Engineer: A lone phenylalanine sits among the helices of this site, on a Kineococcus protein of the acetyltransferase (GNAT) family. The binder is a 71-residue minibinder.

Target, possibly one domain of the protein: MIVRAMAPGDALAVAEFQTRTWDECYADLVPRAYLDAQRVPERFARWSRTLRTGARGCALAEVGGVVVGAVSWVPGELKSLYVAAGHRGSGVADRLLEHAIGTSSSTLWVFRDNARARRFYARHRFSVVDGSERVDAGTGVPEVQMSRP

Starting binder: MKEIKKKNNGLSLEELVELAKKEFAEEIKSSDSDKIYKYAVVEYKGKTLVMLFYKENGKLKVYVILFPNKQ

Folding the sequences together gives this model.
């Protein structure tokens, strides 16, 4: 397993990975209409913009040339972390989080009802920020902020 | 996946899209899979044009993104 920074040429492979992973892992967390509207072209456009503007730090994990995880962040905030269903519990998420933010203080937003992700972040010293619940504008799904010092 | 880097010396945006379509048309049309994606990156009047080519319902589609600046 290799963890490395993304380059603009990775946008398509990451979009394909994200689309597959969301179909497999997020069907019970977000509306079906959201999944149906967010396919490879839409995700490719967003990754292309992110990678070409340098708006975020971005890294991926790969096994045998296949993307199995992706992470993005800005100073002080983890923006996204996705891992393929078949690689959950394999240390991929831990490696990506370490690459992105190491031991630094950080915040993040996570779907309120994503218990698995919340447990993962708790193991990495994140705690829910009291009173933080909001509705994610894109999905319409409740999310909470977590932070670690 | 191929990145095509060309400078535009008088081609219109439509002409650049058509040129890129020709680069990928045969490969995408000959594929049995609607999951085949190709993209091109082209310089257009000092900006970066990114185009994604794919098949949808048997038809060639193009998704075009224009990035405003090369600094």
């Amino acid at each position: 397993m290799i963890v490395r920074a993304m380059a603009p040429g990775d946008a398509l492979a990451v979009a394909e990975f994200q689309t597959r992973t969301w179909d497999e892992c997020y069907a019970d967390l977000v509306p079906r209409a959201y999944l149906d509207a967010q396919r490879v072209p839409e995700r490719f456009a967003r990754w292309s913009r992110t990678l070409r503007t340098g708006a975020r730090g971005c890294a991926l994990a790969e096994v045998g040339g296949v993307v199995v995880g992706a992470v993005s962040w800005v100073p002080g905030e983890l923006k996204s972390l996705y891992v393929a269903a078949g690689h959950r519990g394999s240390g991929v998420a831990d490696r990506l989080l370490e690459h992105a933010i190491g031991t630094s203080s950080s915040t993040l937003w996570v779907f309120r009802d994503n218990a698995r992700a919340r447990r993962f972040y708790a193991r990495h010293r994140f705690s829910v920020v009291d009173g933080s619940e909001r509705v994610d504008a894109g999905t319409g799904v409740p999310e909470v902020q977590m932070s670690r010092p | 996946m191929k990145e095509i880097k060309k400078k535009n010396n008088g081609l219109s945006l439509e002409e650049l899209v058509e040129l890129a379509k020709k680069e990928f048309a045969e490969e995408i049309k000959s594929s049995d899979s609607d999951k085949i994606y190709k993209y091109a990156v082209v310089e257009y009047k000092g900006k970066t044009l990114v185009m994604l080519f794919y098949k949808e319902n048997g038809k060639l589609k193009v998704y075009v993104i224009l990035f405003p600046n090369k600094q």

Analyst: That is the target's F44, with L12, V40 and P41 adding nonpolar surface and R49 and R52 bringing positive charge. The binder faces them with a three-stranded sheet and its loops. All structures and effects on binding here are computed, not measured, and may be mistaken.

Engineer: What does L52->Y do, on the binder's second strand?

Analyst: It ranks far lower than the start. Leucine rests against target P41 and F44, while the tyrosine candidate has no reliable placement. A longer, rigid ring with a polar tip may not fit that nonpolar spot.

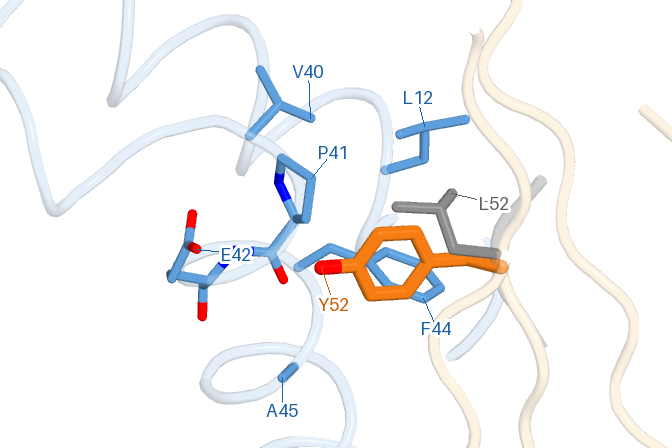
L52->Y laid onto the earlier pose near target P41 and F44, with the old side chain gray, the new one orange and target residues blue. Only one of the repeated predictions is pictured each time, with dashes for its possible hydrogen bonds; the discussion ignores those that don't recur across predictions.

Engineer: And F67->E, on the third strand?

Analyst: That candidate ranks lower. The binder's F67 lies against target S48, R49 and R52. Glutamate might seem a natural partner for arginines, but no dependable complex emerges, which suggests the broad ring serves better than a charge.

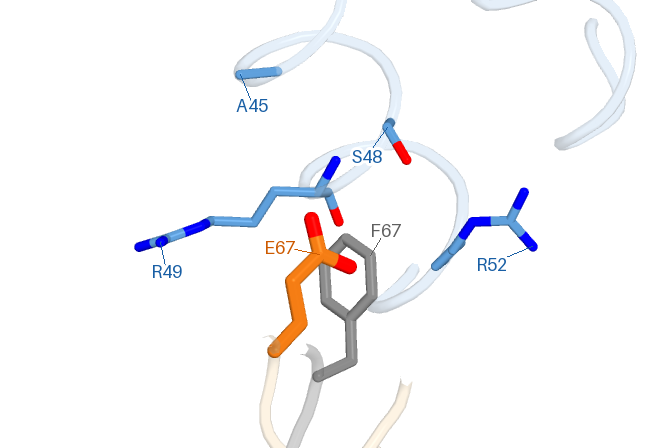
F67->E beside target S48, R49 and R52.

Engineer: How about Y37->R/V50->A/I65->V?

Analyst: Far lower than the start, with the docking uncertain. In the binder, loop residue Y37 covers target L12, V40 and P41, while V50 and I65 both meet target F44. These edits add charge and remove nonpolar bulk together, so none can be blamed alone.

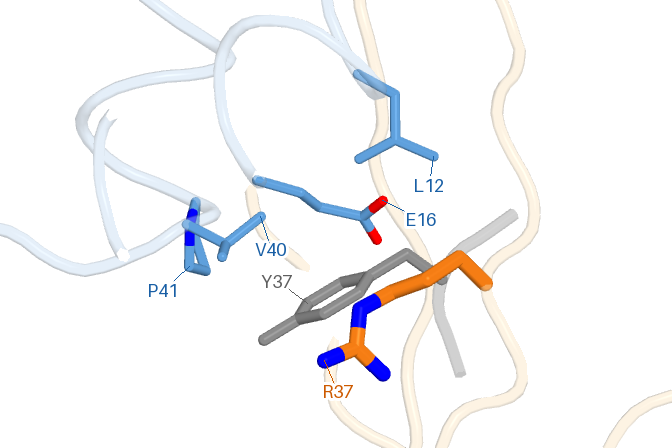
Y37->R near target L12, E16, V40 and P41.

Engineer: Where does Y37->T/Y39->R/F67->Y land?

Analyst: It also ranks far lower, without a trustworthy pose. The binder's Y39, on the first strand, normally touches target L12 and F44. Losing both its ring and that of Y37 plausibly uncovers the nonpolar patch, though the added hydroxyl at 67 could contribute.

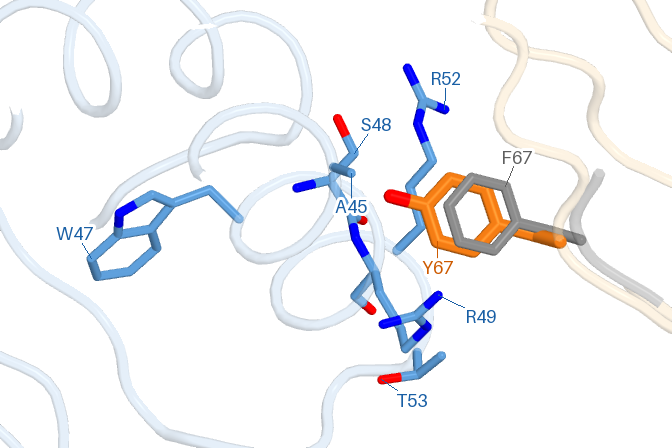
F67->Y laid onto the earlier pose near target S48, R49 and R52.

Engineer: What of E43->D/V50->A/K70->D?

Analyst: The candidate ranks lower, and its placement is unresolved. Of these binder residues, only V50 has steady contacts, with target F44 and R52. Trimming it is a reasonable suspect, but the other edits cloud that reading.

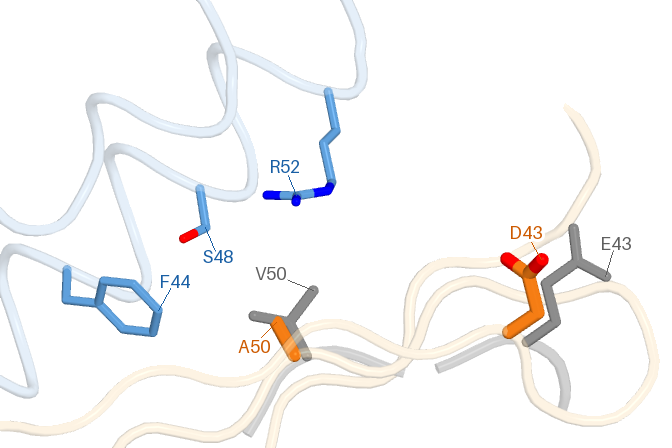
V50->A and E43->D, with target F44, S48 and R52.

Engineer: What happens with Y63->V, on the third strand?

Analyst: It ranks higher and becomes the best design so far. Tyrosine leans on target P41 and A45, whereas valine only grazes them, and the binder's I65 loses target F44. Less contact doesn't explain a gain. Valine favors strands, so it may help the sheet itself.

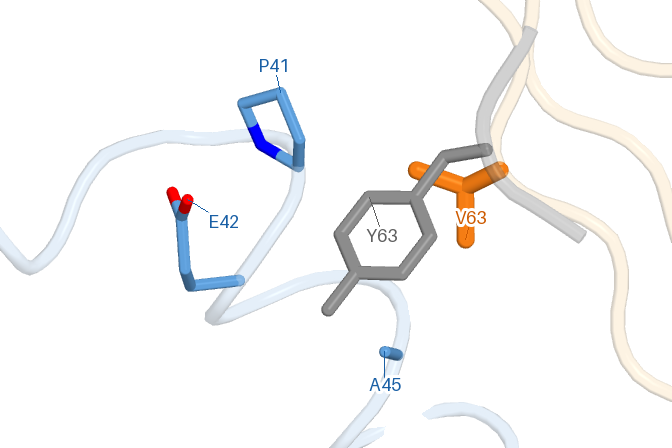
Y63->V beside target P41, E42 and A45.

Engineer: With V63 carried forward, how does L52->I fare?

Analyst: Far lower than the best design so far. The binder's L52 now reaches target L12 as well as P41 and F44, but isoleucine yields no convincing complex. The two are equally large and similarly greasy, so branching next to the backbone is probably the wrong shape here.

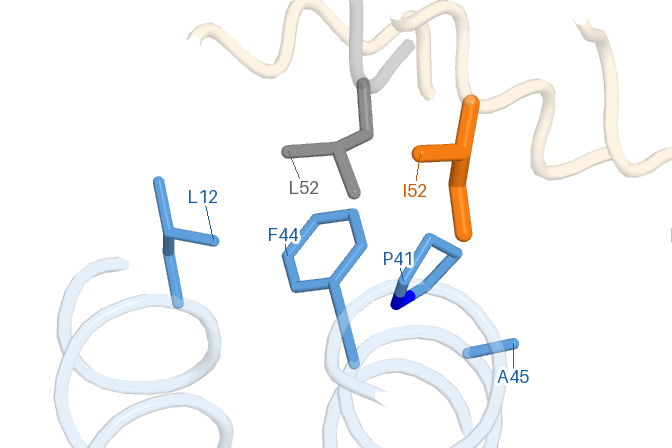
L52->I among target L12, P41, F44 and A45.

Engineer: And V63->A?

Analyst: Alanine ranks lower. The light touch on target P41 and A45 disappears, and the binder's L52 loses target L12, although its I65 regains target F44. Alanine may offer too little surface or too little support for the strand.

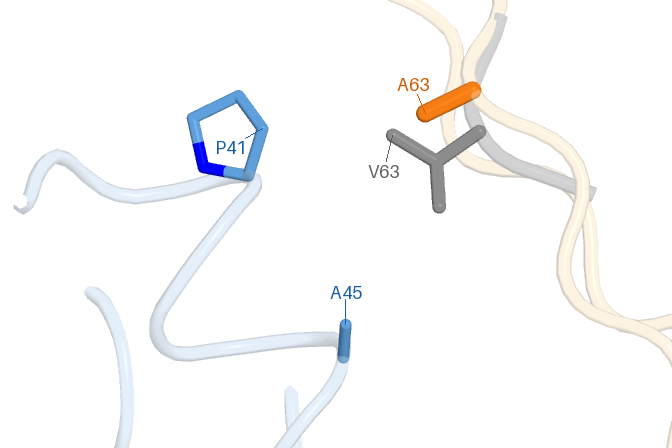
V63->A opposite target P41 and A45.

Engineer: What about K6->M, in the binder's opening loop?

Analyst: This one ranks higher and takes over as the best design so far. Neither side chain holds a steady contact with the target. However, the binder's K2 now lies against target L12 and forms a salt bridge with target E16, so the edit may act indirectly by repositioning the loop.

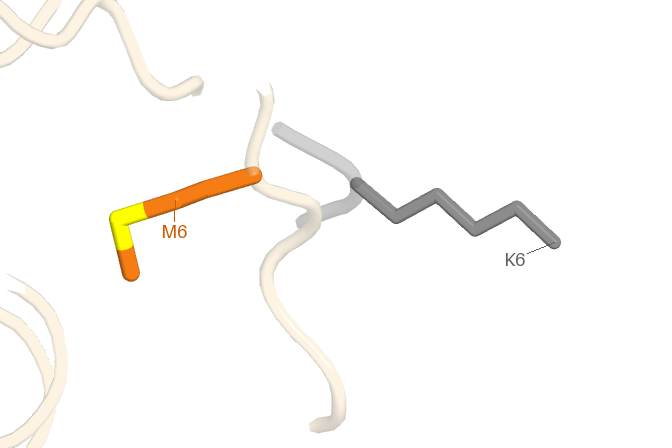
K6->M with the old binder laid onto the new pose, and no target residue close enough to draw.

Engineer: Keeping M6, what comes of L19->K/K35->I/V63->Y?

Analyst: A lower rank. Binder position 19, in the helix, stays clear of the target, the loop's new I35 brushes target E16, and Y63 again meets target P41 and A45. Added contact brings no benefit, and the cause can't be assigned to one edit.

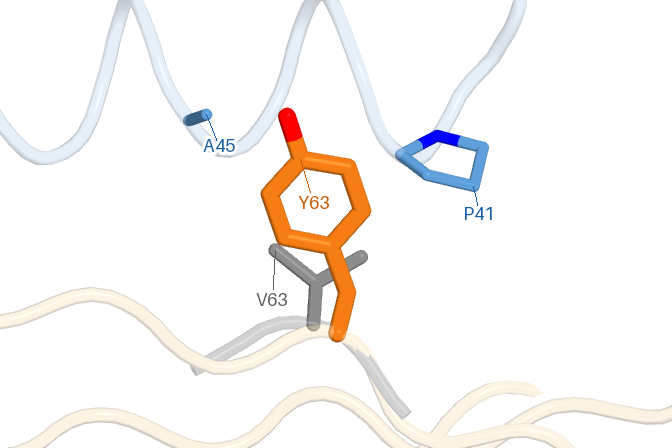
V63->Y near target P41 and A45.

Engineer: How does L52->M/V63->T/F67->L compare?

Analyst: It ranks below the best design so far. The binder's M52 keeps target P41 and F44 but loses L12, and its L67 keeps target R49 and R52 but loses S48. Threonine skims target P41 as valine does. Thinner coverage may be the cost, despite a new contact between binder V41 and target R52.

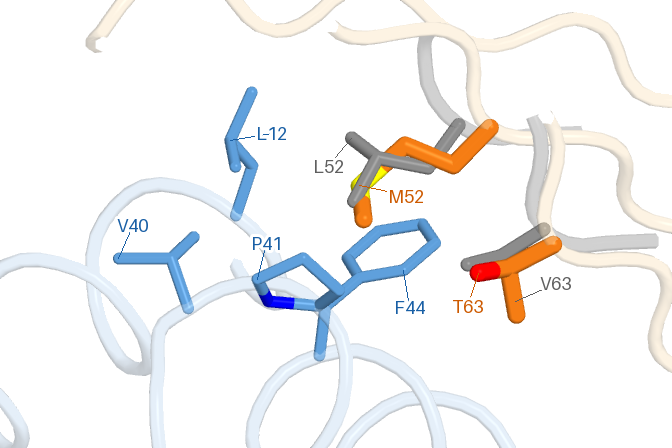
L52->M and V63->T, with target L12, V40, P41 and F44.

Engineer: And V63->Y by itself?

Analyst: Lower as well. The ring settles on target P41 and A45, binder Y37 gains target E16, and binder Y39 hydrogen-bonds to the backbone of target G9. The contacts don't account for the drop, but it agrees with the earlier preference for valine, again with I65 alongside on the strand.

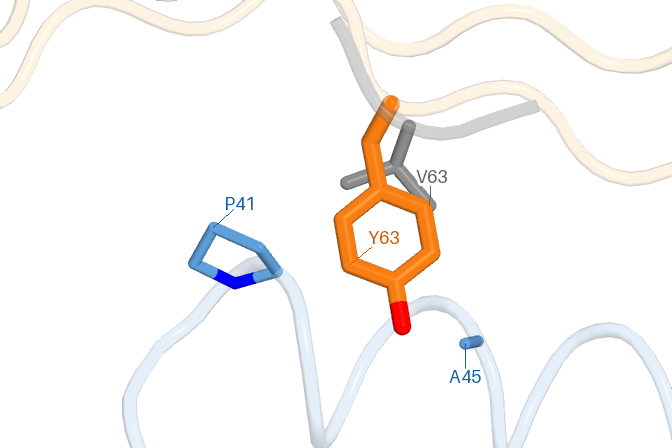
V63->Y facing target P41 and A45.

Engineer: What do the predictions say of Y39->F/L52->Q/F67->M?

Analyst: The candidate ranks far lower and finds no settled position. Glutamine puts a polar amide where leucine meets target L12, P41 and F44, which is probably unfavorable. Binder position 39 also loses its hydroxyl and 67 its ring, so the blame may be shared.

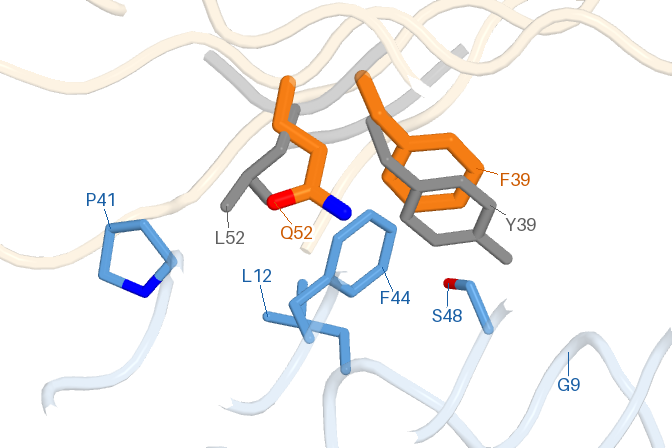
L52->Q and Y39->F laid onto the earlier pose near target L12, P41 and F44.

Engineer: And V50->N/L52->V/I65->T?

Analyst: That ranks far lower, with the binder in a different pose. Its N50 hydrogen-bonds to target R49 instead of touching F44 and R52. Its V52 meets target P41, F44 and A45, and its T65 shifts from target A45 to E42. A smaller, more polar face seems unable to hold the original arrangement.

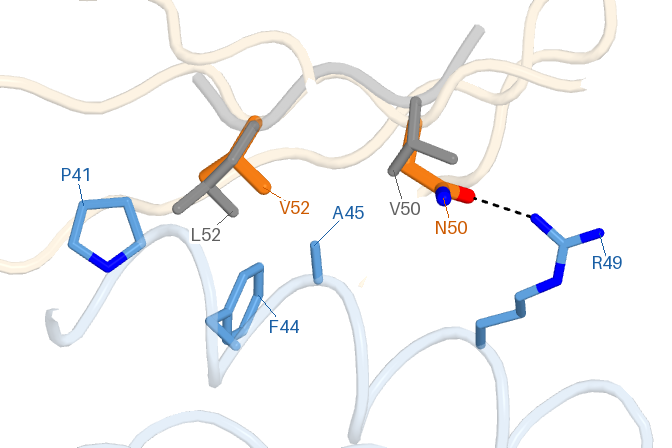
L52->V and V50->N, with the old binder laid onto the new pose, near target P41, F44, A45 and R49.

Engineer: What is the effect of Y37->F?

Analyst: It ranks far lower. Tyrosine covers target L12, V40 and P41, and without its hydroxyl the pose becomes unreliable. No hydrogen bond to the target appears for that group, so the contacts leave this unexplained. It might support the binder's loop or suit a partly wet edge.

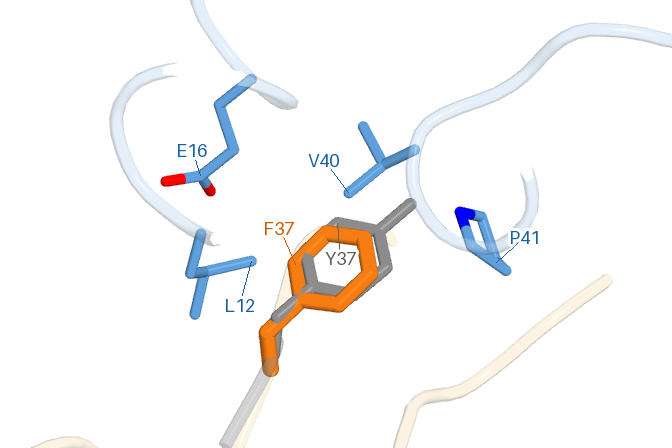
Y37->F laid onto the earlier pose near target L12, E16, V40 and P41.

Engineer: How does A20->G/V63->Y/I65->S do?

Analyst: It ranks higher, making it the best design so far. The binder's G20, in the helix, has no steady target contact. Its Y63 spans target P41, E42 and A45, while S65 only brushes A45. Binder V41 gains target R52, and F67 extends to target T53. Meanwhile the binder's K2 loses its salt bridge, its V50 leaves target R52 and its L52 leaves target L12.

Since tyrosine alone ranks lower, context matters. Shrinking position 65 may let the ring settle differently, but nothing separates that from the glycine's effect.

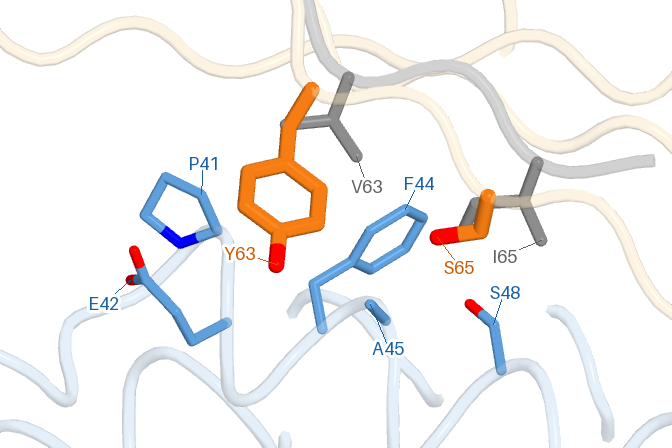
V63->Y and I65->S, with target P41, E42, F44 and A45.

Engineer: With those three kept, what about Y37->F/Y63->N/F67->M?

Analyst: The rank is far lower, and no credible docking remains. The rings that cover target P41 to A45 and S48 to T53 are gone, along with the tyrosine hydroxyl near target L12 and V40. Y37->F is costly by itself in the earlier background, so the other edits' share is unclear.

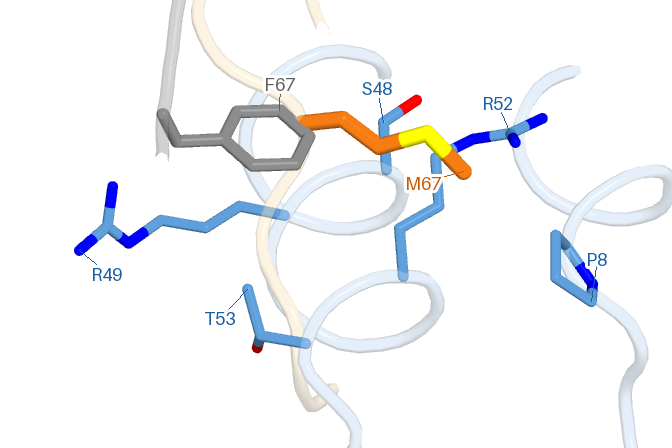
F67->M laid onto the earlier pose near target S48, R49, R52 and T53.

Engineer: And Y39->W?

Analyst: Tryptophan ranks far lower. It keeps target F44 and adds G9, while binder Y63 moves from target P41 to F44. Binder V50 regains target R52, but binder V41 loses it and K2 loses target L12. The larger ring seems to disturb the surrounding fit.

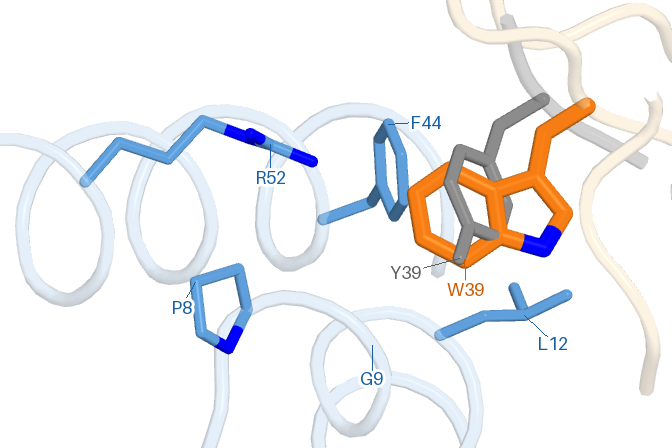
Y39->W near target G9, L12 and F44.

Engineer: Which design comes out best overall?

Analyst: The one carrying K6->M/A20->G/I65->S, with tyrosine restored at 63. It ranks far higher than the start, and its interface is predicted with confidence.

Final binder: MKEIKMKNNGLSLEELVELGKKEFAEEIKSSDSDKIYKYAVVEYKGKTLVMLFYKENGKLKVYVSLFPNKQ

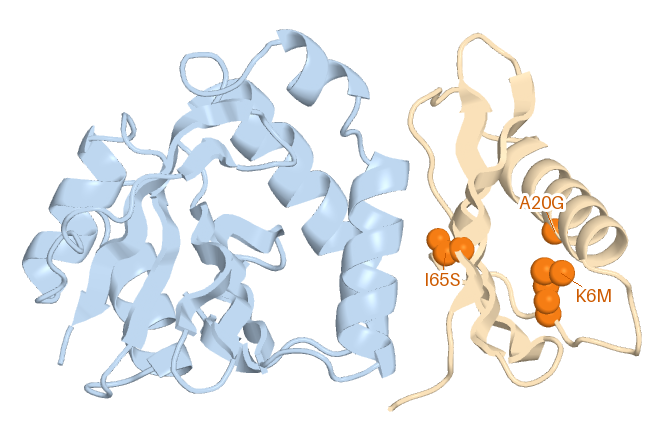
The whole final complex, with the target pale blue, the binder pale orange and side chains that differ from the start as orange spheres.

Engineer: So what does this target want from a binder?

Analyst: The predictions favor a closely fitted nonpolar face around target F44 and P41. Binder L52 is central, touching both and target V40, and neither isoleucine nor tyrosine can replace it. Binder Y39 and V50 also meet target F44, and Y54 meets target P41. Position 37 wants tyrosine, hydroxyl included, over target L12 and V40.

At the arginine end, they favor binder F67 across target S48, R49, R52 and T53, with binder V41 against R52 and K70 against T53. Binder position 63 depends on context: valine does better alongside I65, while tyrosine works with S65 and G20. Methionine at 6 appears to help indirectly.

They disfavor tryptophan at 39, glutamate at 67 and combinations that shrink the central residues or make them polar. Extra contacts alone are a poor guide to predicted binding here.